Designing a minibinder for a Staphylococcus tubby C-terminal domain-like protein

The target is a tubby C-terminal domain-like protein from Staphylococcus.

Target sequence: MAYFNNEQRLVFKGRRKFPFITKKYIVNYFESEPRVTHDITIHQKLFPEKTDYPYFYFNDDCYTLRYDFFEWSTIVNEDTGSTIASWKLIREPNKQVYFELLDPTMAQHQLLFLGIFNTIFEY

Starting binder: QNYLSFLPISKDDFAELERLFDEGNIDEAKALAERVVKELAASNGDSDYSIDVSNAQFKRGSNGSLMIKTDKGIFAFRPKQ

Backbone model:
Amino acid sequence: MAYFNNEQRLVFKGRRKFPFITKKYIVNYFESEPRVTHDITIHQKLFPEKTDYPYFYFNDDCYTLRYDFFEWSTIVNEDTGSTIASWKLIREPNKQVYFELLDPTMAQHQLLFLGIFNTIFEY
Amino acid sequence: QNYLSFLPISKDDFAELERLFDEGNIDEAKALAERVVKELAASNGDSDYSIDVSNAQFKRGSNGSLMIKTDKGIFAFRPKQ
Repeated sequence: MAYFNNEQRLVFKGRRKFPFITKKYIVNYFESEPRVTHDITIHQKLFPEKTDYPYFYFNDDCYTLRYDFFEWSTIVNEDTGSTIASWKLIREPNKQVYFELLDPTMAQHQLLFLGIFNTIFEY
Repeated sequence: QNYLSFLPISKDDFAELERLFDEGNIDEAKALAERVVKELAASNGDSDYSIDVSNAQFKRGSNGSLMIKTDKGIFAFRPKQ
């Protein structure tokens, strides 16, 4: 999966990597002002226990992905307790994705969080 | 909130799971899902892993997968290639 800005520059690239007992997703996230490249690994167990959420590190904070079966899924910053963003997929009558950035201090990174949701959850 | 795990299962297991789900045999679909997860975890070195399907909920994912919400998270089944 890849996202580009209005200048056709790559903003996000996500792909899956298969270790035997765990899953990893590799995300490349590119900021433009200033130019910064982030290499993010999303860690996921194949056979989780109840609270084994997928997680990643971004700018030294730990983020977890909290999937909800019926309602909005979220990304949470575990170091601050902030719910960063929410995501919902409605499949009927047409497939529609709803995304909301909930932490305004992270607005500049909204494509990162949207891309992570769509890379991991059914898209 | 729950964790989502995508599991590639054998084509035969997926076909049976899909048949049971489509026929409305949800209790049988739950039982098959429980066995498949246990067998797959055991073949990956975790012979003690299991899920409780007694209160599980089933639905179809938008990408052709079958999803079950369990006590340990959500498993999305897809057929192996």

All structures and binding effects here are computed predictions, not measurements, and they may be mistaken.

1. We begin with two binder swaps, F6N and N44Y. F6, in strand 1, has a backbone hydrogen bond to target K23, and N44, in helix 2, rests on target F47. The predicted effect is that binding gets stronger, so this becomes our reference, the best design so far. N6 keeps the backbone bond, while Y44 spreads over target I21, L46 and F47. A ring plausibly suits that greasy patch, though either swap could be responsible.

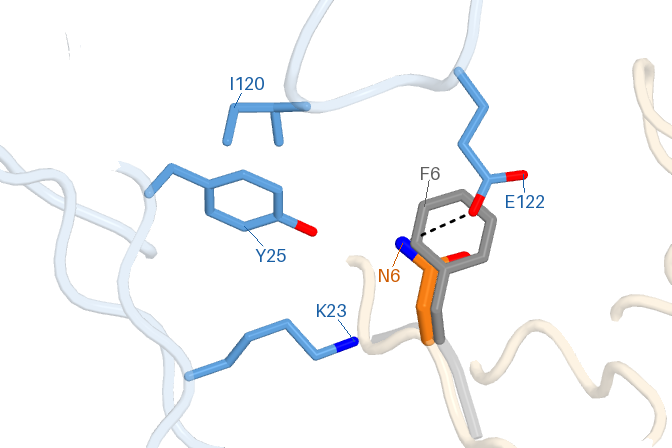
F6N beside target K23 and Y25, with the old side chain gray, the new one orange and target residues blue. Throughout, dashed lines are the polar contacts of just the one model drawn; the text counts only contacts that most of the models share.

2. Next come L40Q and K72D. L40, in helix 2, touches target F47, and the loop residue K72 forms a salt bridge with target E49. With these in place, the target is predicted to be engaged less well than by the reference. No reliable pose emerges, but an acid facing E49 would presumably turn attraction into repulsion.

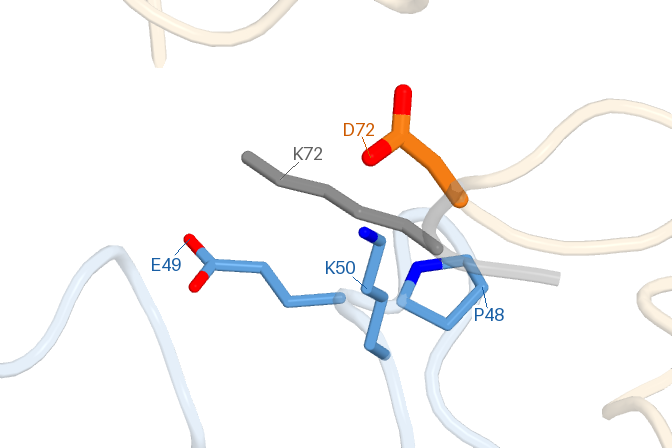
K72D with target P48, E49 and K50.

3. Here we examine Y3S, D46K and F75Y. Y3, near the binder's N-terminus, lies against target Q44, K45, P48 and D52 to P54, and bonds to the K45 backbone. The loop residue D46 has no steady partner, and F75, in strand 4, meets target P48. Predicted binding is greatly enhanced, and we keep all three. S3 touches just target P48 and Y53, binder K46 reaches target F47, and Y75 stays on P48. Lysine's long stem may help cover F47, but the contacts hardly explain so large a gain.

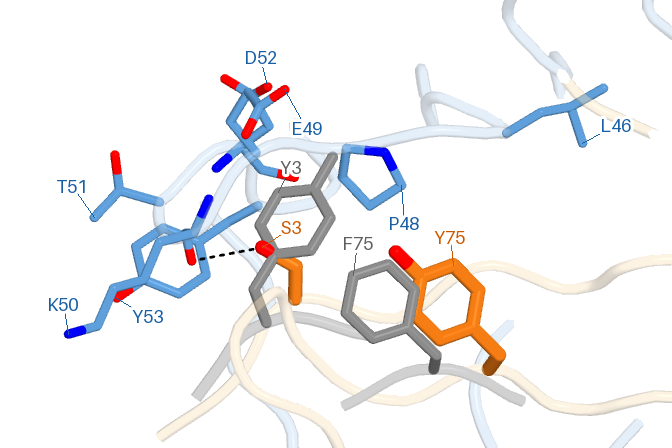
Y3S and F75Y around target P48, E49 and Y53.

4. Now take I74R, in strand 4, where the isoleucine sits against target Y67 and F69. The computed verdict is sharply reduced binding, and the binder cannot be placed with confidence. This swap stands alone, so we can infer that these rings prefer a compact hydrophobic neighbor to a long, charged one.

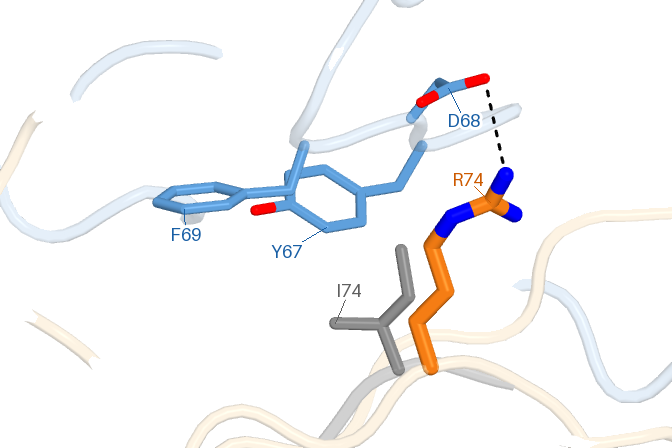
I74R with target Y67, D68 and F69.

5. This step pairs M67Q with K72D. Binder M67, in strand 3, contacts target Y67 and F69, while K72 has its salt bridge to target E49. Set against the reference, the variant is predicted to be a weaker binder. Q67 hydrogen-bonds to Y67 and still meets F69, but D72 only grazes target E49 and K50, and binder Y75 leaves target P48. Both designs carrying K72D fall behind, which points toward the lost salt bridge.

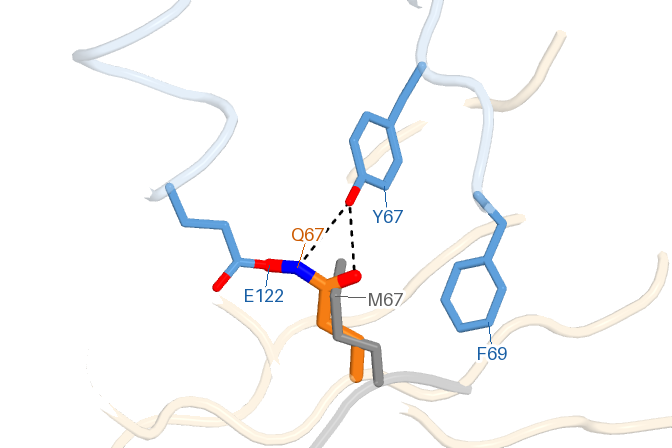
M67Q with target Y67, F69 and E122.

6. Consider S3Y, N6P and Y75F. S3 touches target P48 and Y53, N6 now hydrogen-bonds to target Y25 and Q44, and Y75 lies on target P48. The predicted effect is much weaker binding. Y3 regains target Q44 and the K45 backbone, and F75 holds P48, but P6 trades asparagine's bonds for contact with target K23. Proline may suit this strand poorly, since it lacks a backbone NH, although we have also undone two swaps from step 3.

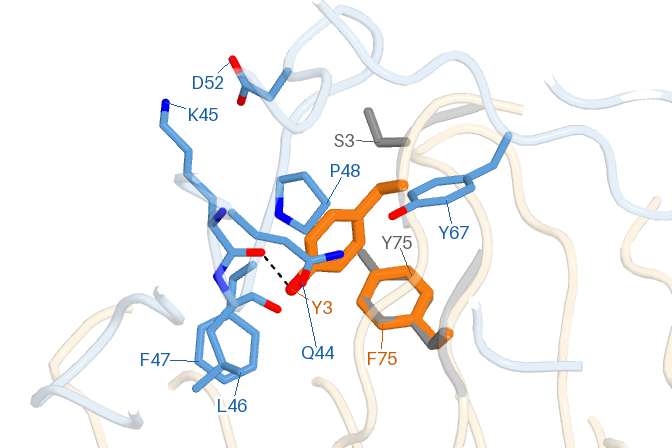
S3Y and Y75F near target Q44, K45 and P48.

7. We turn to Q1L, Y49L and K59H. The terminal Q1 hydrogen-bonds to target R66 and T74. Y49, in a loop, covers target F47 and P48 and bonds to the P48 backbone. K59, in strand 2, lies along target F69 and bonds to its backbone. With these swaps, the target is predicted to be engaged far less well, with no dependable pose. Leucine side chains cannot hydrogen-bond and histidine lacks lysine's reach, so any of the three may contribute.

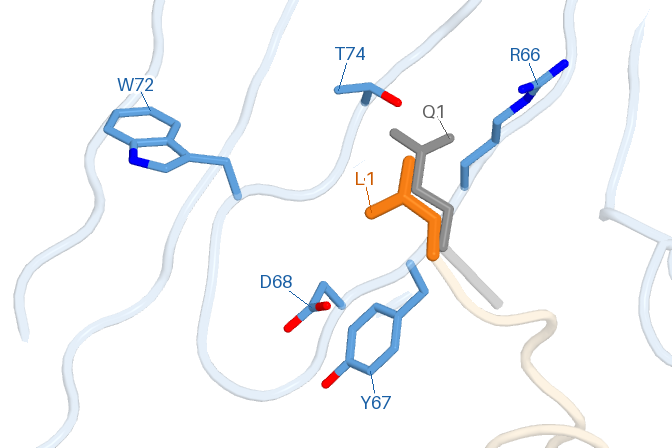
Q1L with target R66, Y67 and T74.

8. Here the swaps are S5A, G45S and K46R. S5, in strand 1, bonds to the backbone of target L46 and touches L46 and P48. In the binder's loop, G45 has no steady contact and K46 leans on target F47. Modelled binding is diminished. A5 keeps only P48, S45 finds no partner, and R46 scarcely reaches F47. Losing the serine hydroxyl and loosening the cover on F47 are both plausible causes.

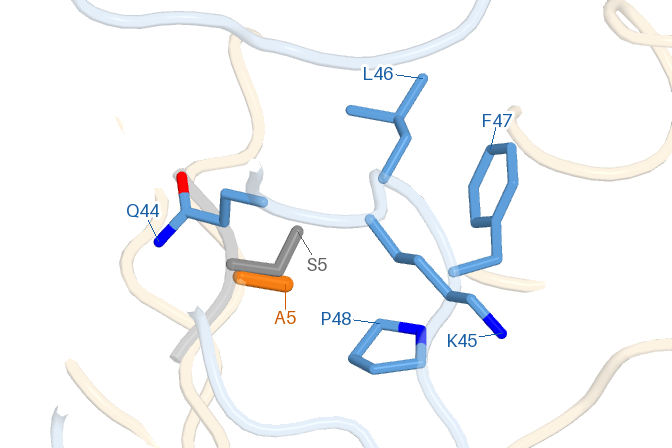
S5A with target K45, L46 and P48.

9. Next are Q1S, V37Y and S62D. Q1 bonds to target R66 and T74, V37 in helix 2 just brushes target F47, and the loop residue S62 touches target L89. The predicted verdict is greatly reduced binding. S1 touches R66 without the hydrogen bonds, D62 stays by L89, and Y37 reaches F47. The pose shifts, however, and binder K46 loses F47 while Y49 loses its bond to target P48. Perhaps the added ring crowds an already occupied site.

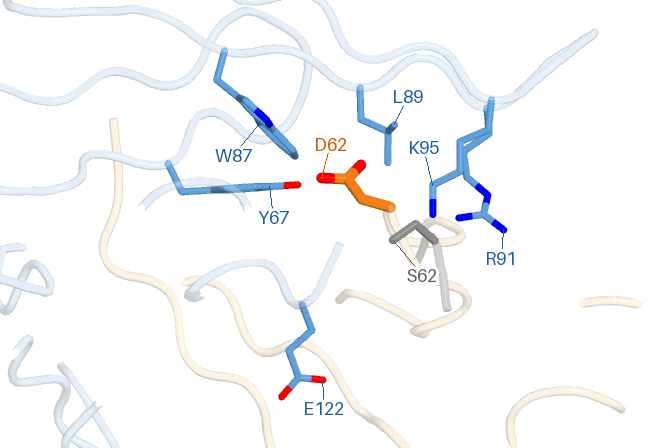
S62D with target L89, R91 and E122.

10. Now we try L7M, in strand 1, where leucine contacts target L46 and F47. This variant is predicted to be a stronger binder, and it becomes the reference. M7 has the same partners, so contacts alone do not explain the gain. Its flexible, unbranched chain may simply fit them better.

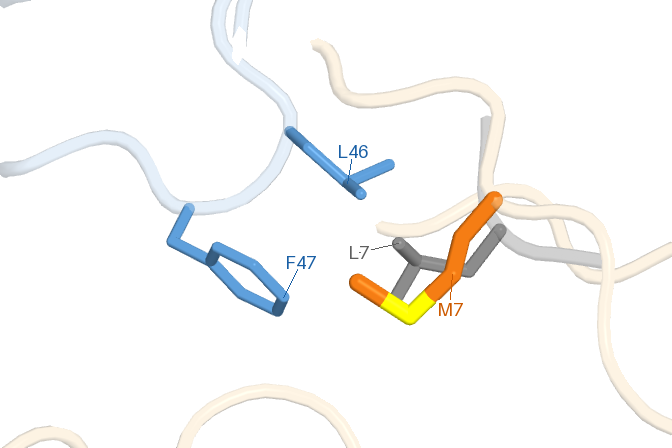
L7M with target L46 and F47.

11. L40S and K46L change two binder residues that both rest on target F47. The expected effect is that binding gets neither stronger nor weaker, and the reference stays. Both new side chains still touch F47. Apparently neither bulk at binder position 40 nor charge at 46 is essential, though the swaps could offset each other.

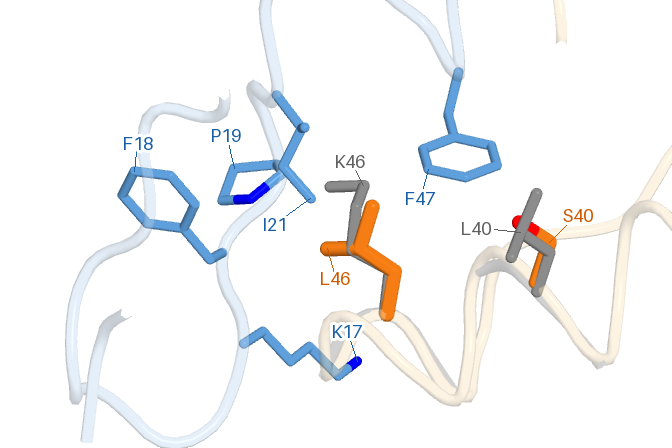
K46L and L40S near target I21 and F47, with the old binder overlaid on the new pose.

12. This step combines N6Y, K59M and S62Y. N6 bonds to target Y25, Q44 and I120, K59 to the backbone of target F69, and S62, beside target L89, to the backbones of E122 and Y123. With these in place, predicted engagement is far poorer, and no trustworthy pose appears. Each swap alters a hydrogen-bonding side chain, which may be the cost, but we cannot apportion it.

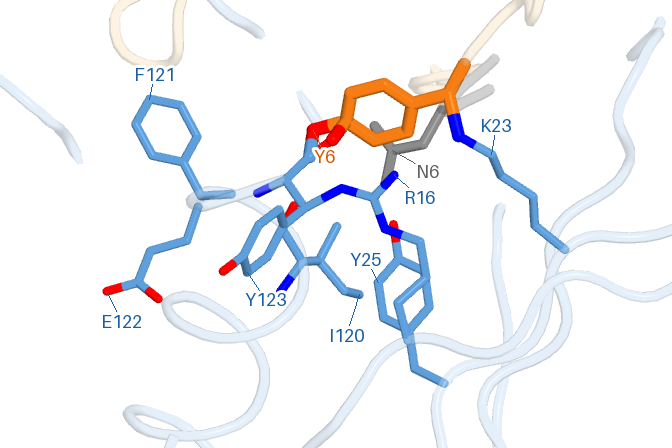
N6Y with target K23, Y25 and I120.

13. Here we examine L40Y and K69I. L40 contacts target F47, and binder K69, in strand 3, lies against target F69. Computed binding is severely diminished, and the pose is unresolved. Since serine was tolerated at 40, tyrosine may be too bulky there. Alternatively, branched isoleucine may not follow the F69 ring as lysine does.

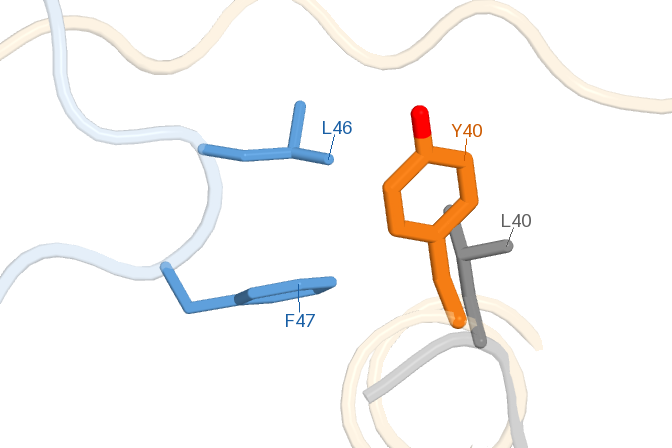
L40Y with target L46 and F47, the variant overlaid on the earlier design's pose.

14. Take Y44F and N63D. Y44 covers target I21, L46 and F47, while the loop residue N63 only skims target K95 and E122. The modelled verdict is much reduced binding. F44 keeps those partners and adds target F20, and D63 meets target Y123, but binder N6 loses its backbone bond to target Q44. A new acid near E122, or the missing hydroxyl, might unsettle the fit.

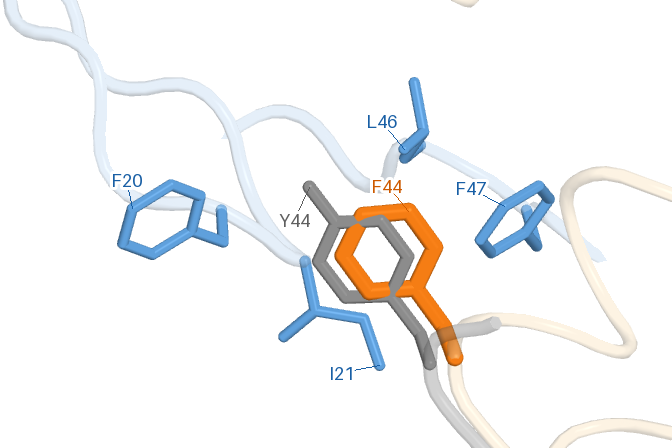
Y44F with target F20, I21, L46 and F47.

15. We come to S65R, in strand 3, where serine has no steady target contact. Set against the reference, this variant is a weaker predicted binder. R65 bonds to the backbone of target Y123, but both it and binder R78 sit close to target R16, and binder N6 lets go of target Q44. Repulsion between like charges probably outweighs the new bond.

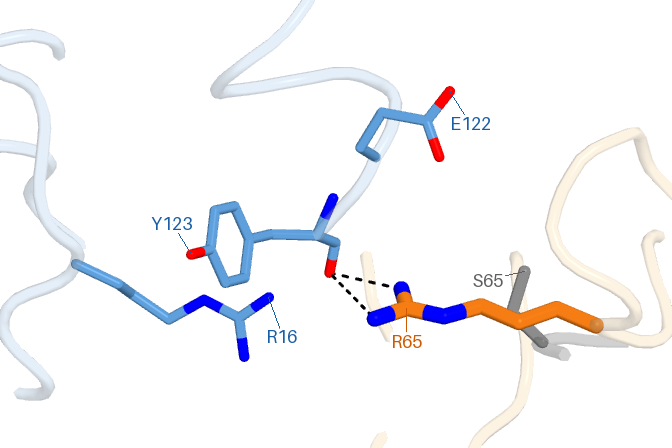
S65R with target R16, E122 and Y123.

16. K59F and K69R alter two lysines that lie on target F69, with K59 also bonding to its backbone. The computed effect is far weaker binding, without a credible pose. Phenylalanine cannot make that bond, and arginine has a bulkier tip. Every replacement of either lysine has fared badly, though always alongside other swaps.

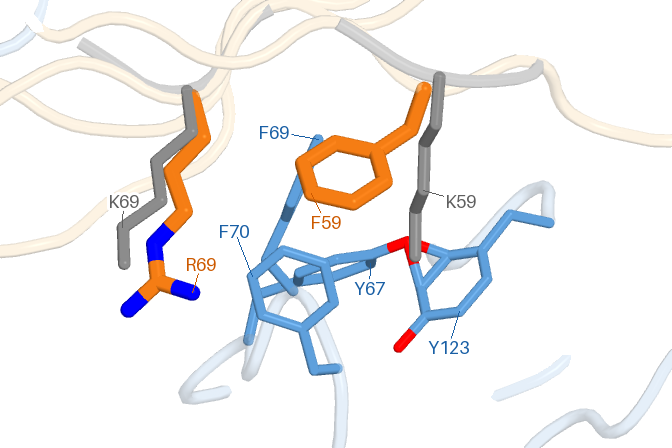
K59F and K69R near target F69 and F70, the variant overlaid on the earlier design's pose.

17. Now consider L4F and S62W. L4, in strand 1, has a backbone bond to target Q44 and touches Y67, I120 and F121. S62 touches target L89 and E122 and bonds to the E122 and Y123 backbones. With these in place, the target is predicted to be engaged better, and we keep both. F4 lies against target P54 and Y67. W62 spreads across target L89, I90, K95, V97 and F121, with backbone bonds to R91 and K95. Its broad indole plausibly suits this largely hydrophobic patch, though F4 may share the credit.

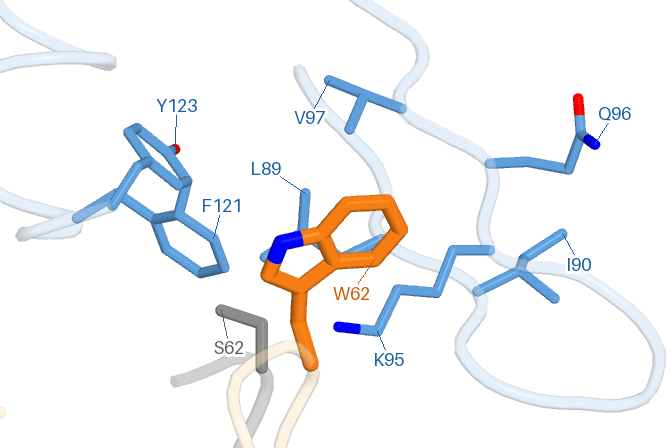
S62W with target L89, I90, K95, V97 and F121.

The best design overall comes from step 17 and carries Y3S, L4F, F6N, L7M, N44Y, D46K, S62W and F75Y. It is predicted to bind far better than the start, with a confidently modelled interface.

Final binder: QNSFSNMPISKDDFAELERLFDEGNIDEAKALAERVVKELAASYGKSDYSIDVSNAQFKRGWNGSLMIKTDKGIYAFRPKQ

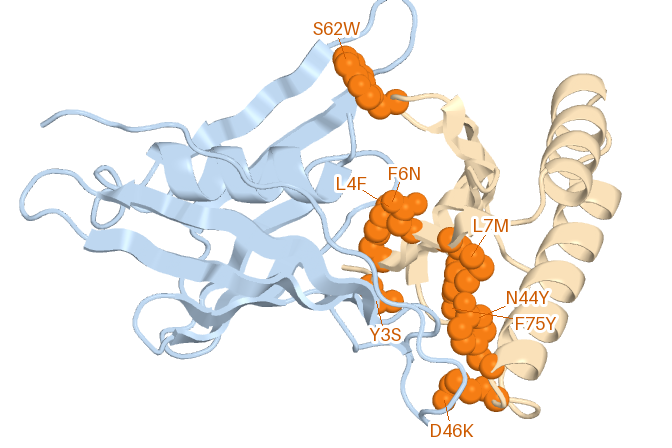
The final complex, with the target pale blue, the binder pale orange and side chains that differ from the start as orange spheres.

So what does this target want? Around its L46, F47 and P48, the predictions favor close nonpolar cover from binder M7, Y44, the stem of K46, Y49 and Y75, with backbone bonds supplied by the hydroxyls of S5 and Y49. They also favor a small serine at binder position 3, asparagine at 6 and a positive K72 opposite target E49. At target Y67 and F69, they favor hydrophobic F4, M67 and I74 alongside lysines at 59 and 69. The patch around target L89 and V97 appears to welcome tryptophan at binder position 62.

The clearest things to avoid, each tested alone, are arginine at binder position 74, against the target's rings, and at 65, near target R16. Less certainly, the predictions disfavor acids at binder positions 62, 63 and 72, proline or tyrosine at 6, and extra bulk at 37 or 40.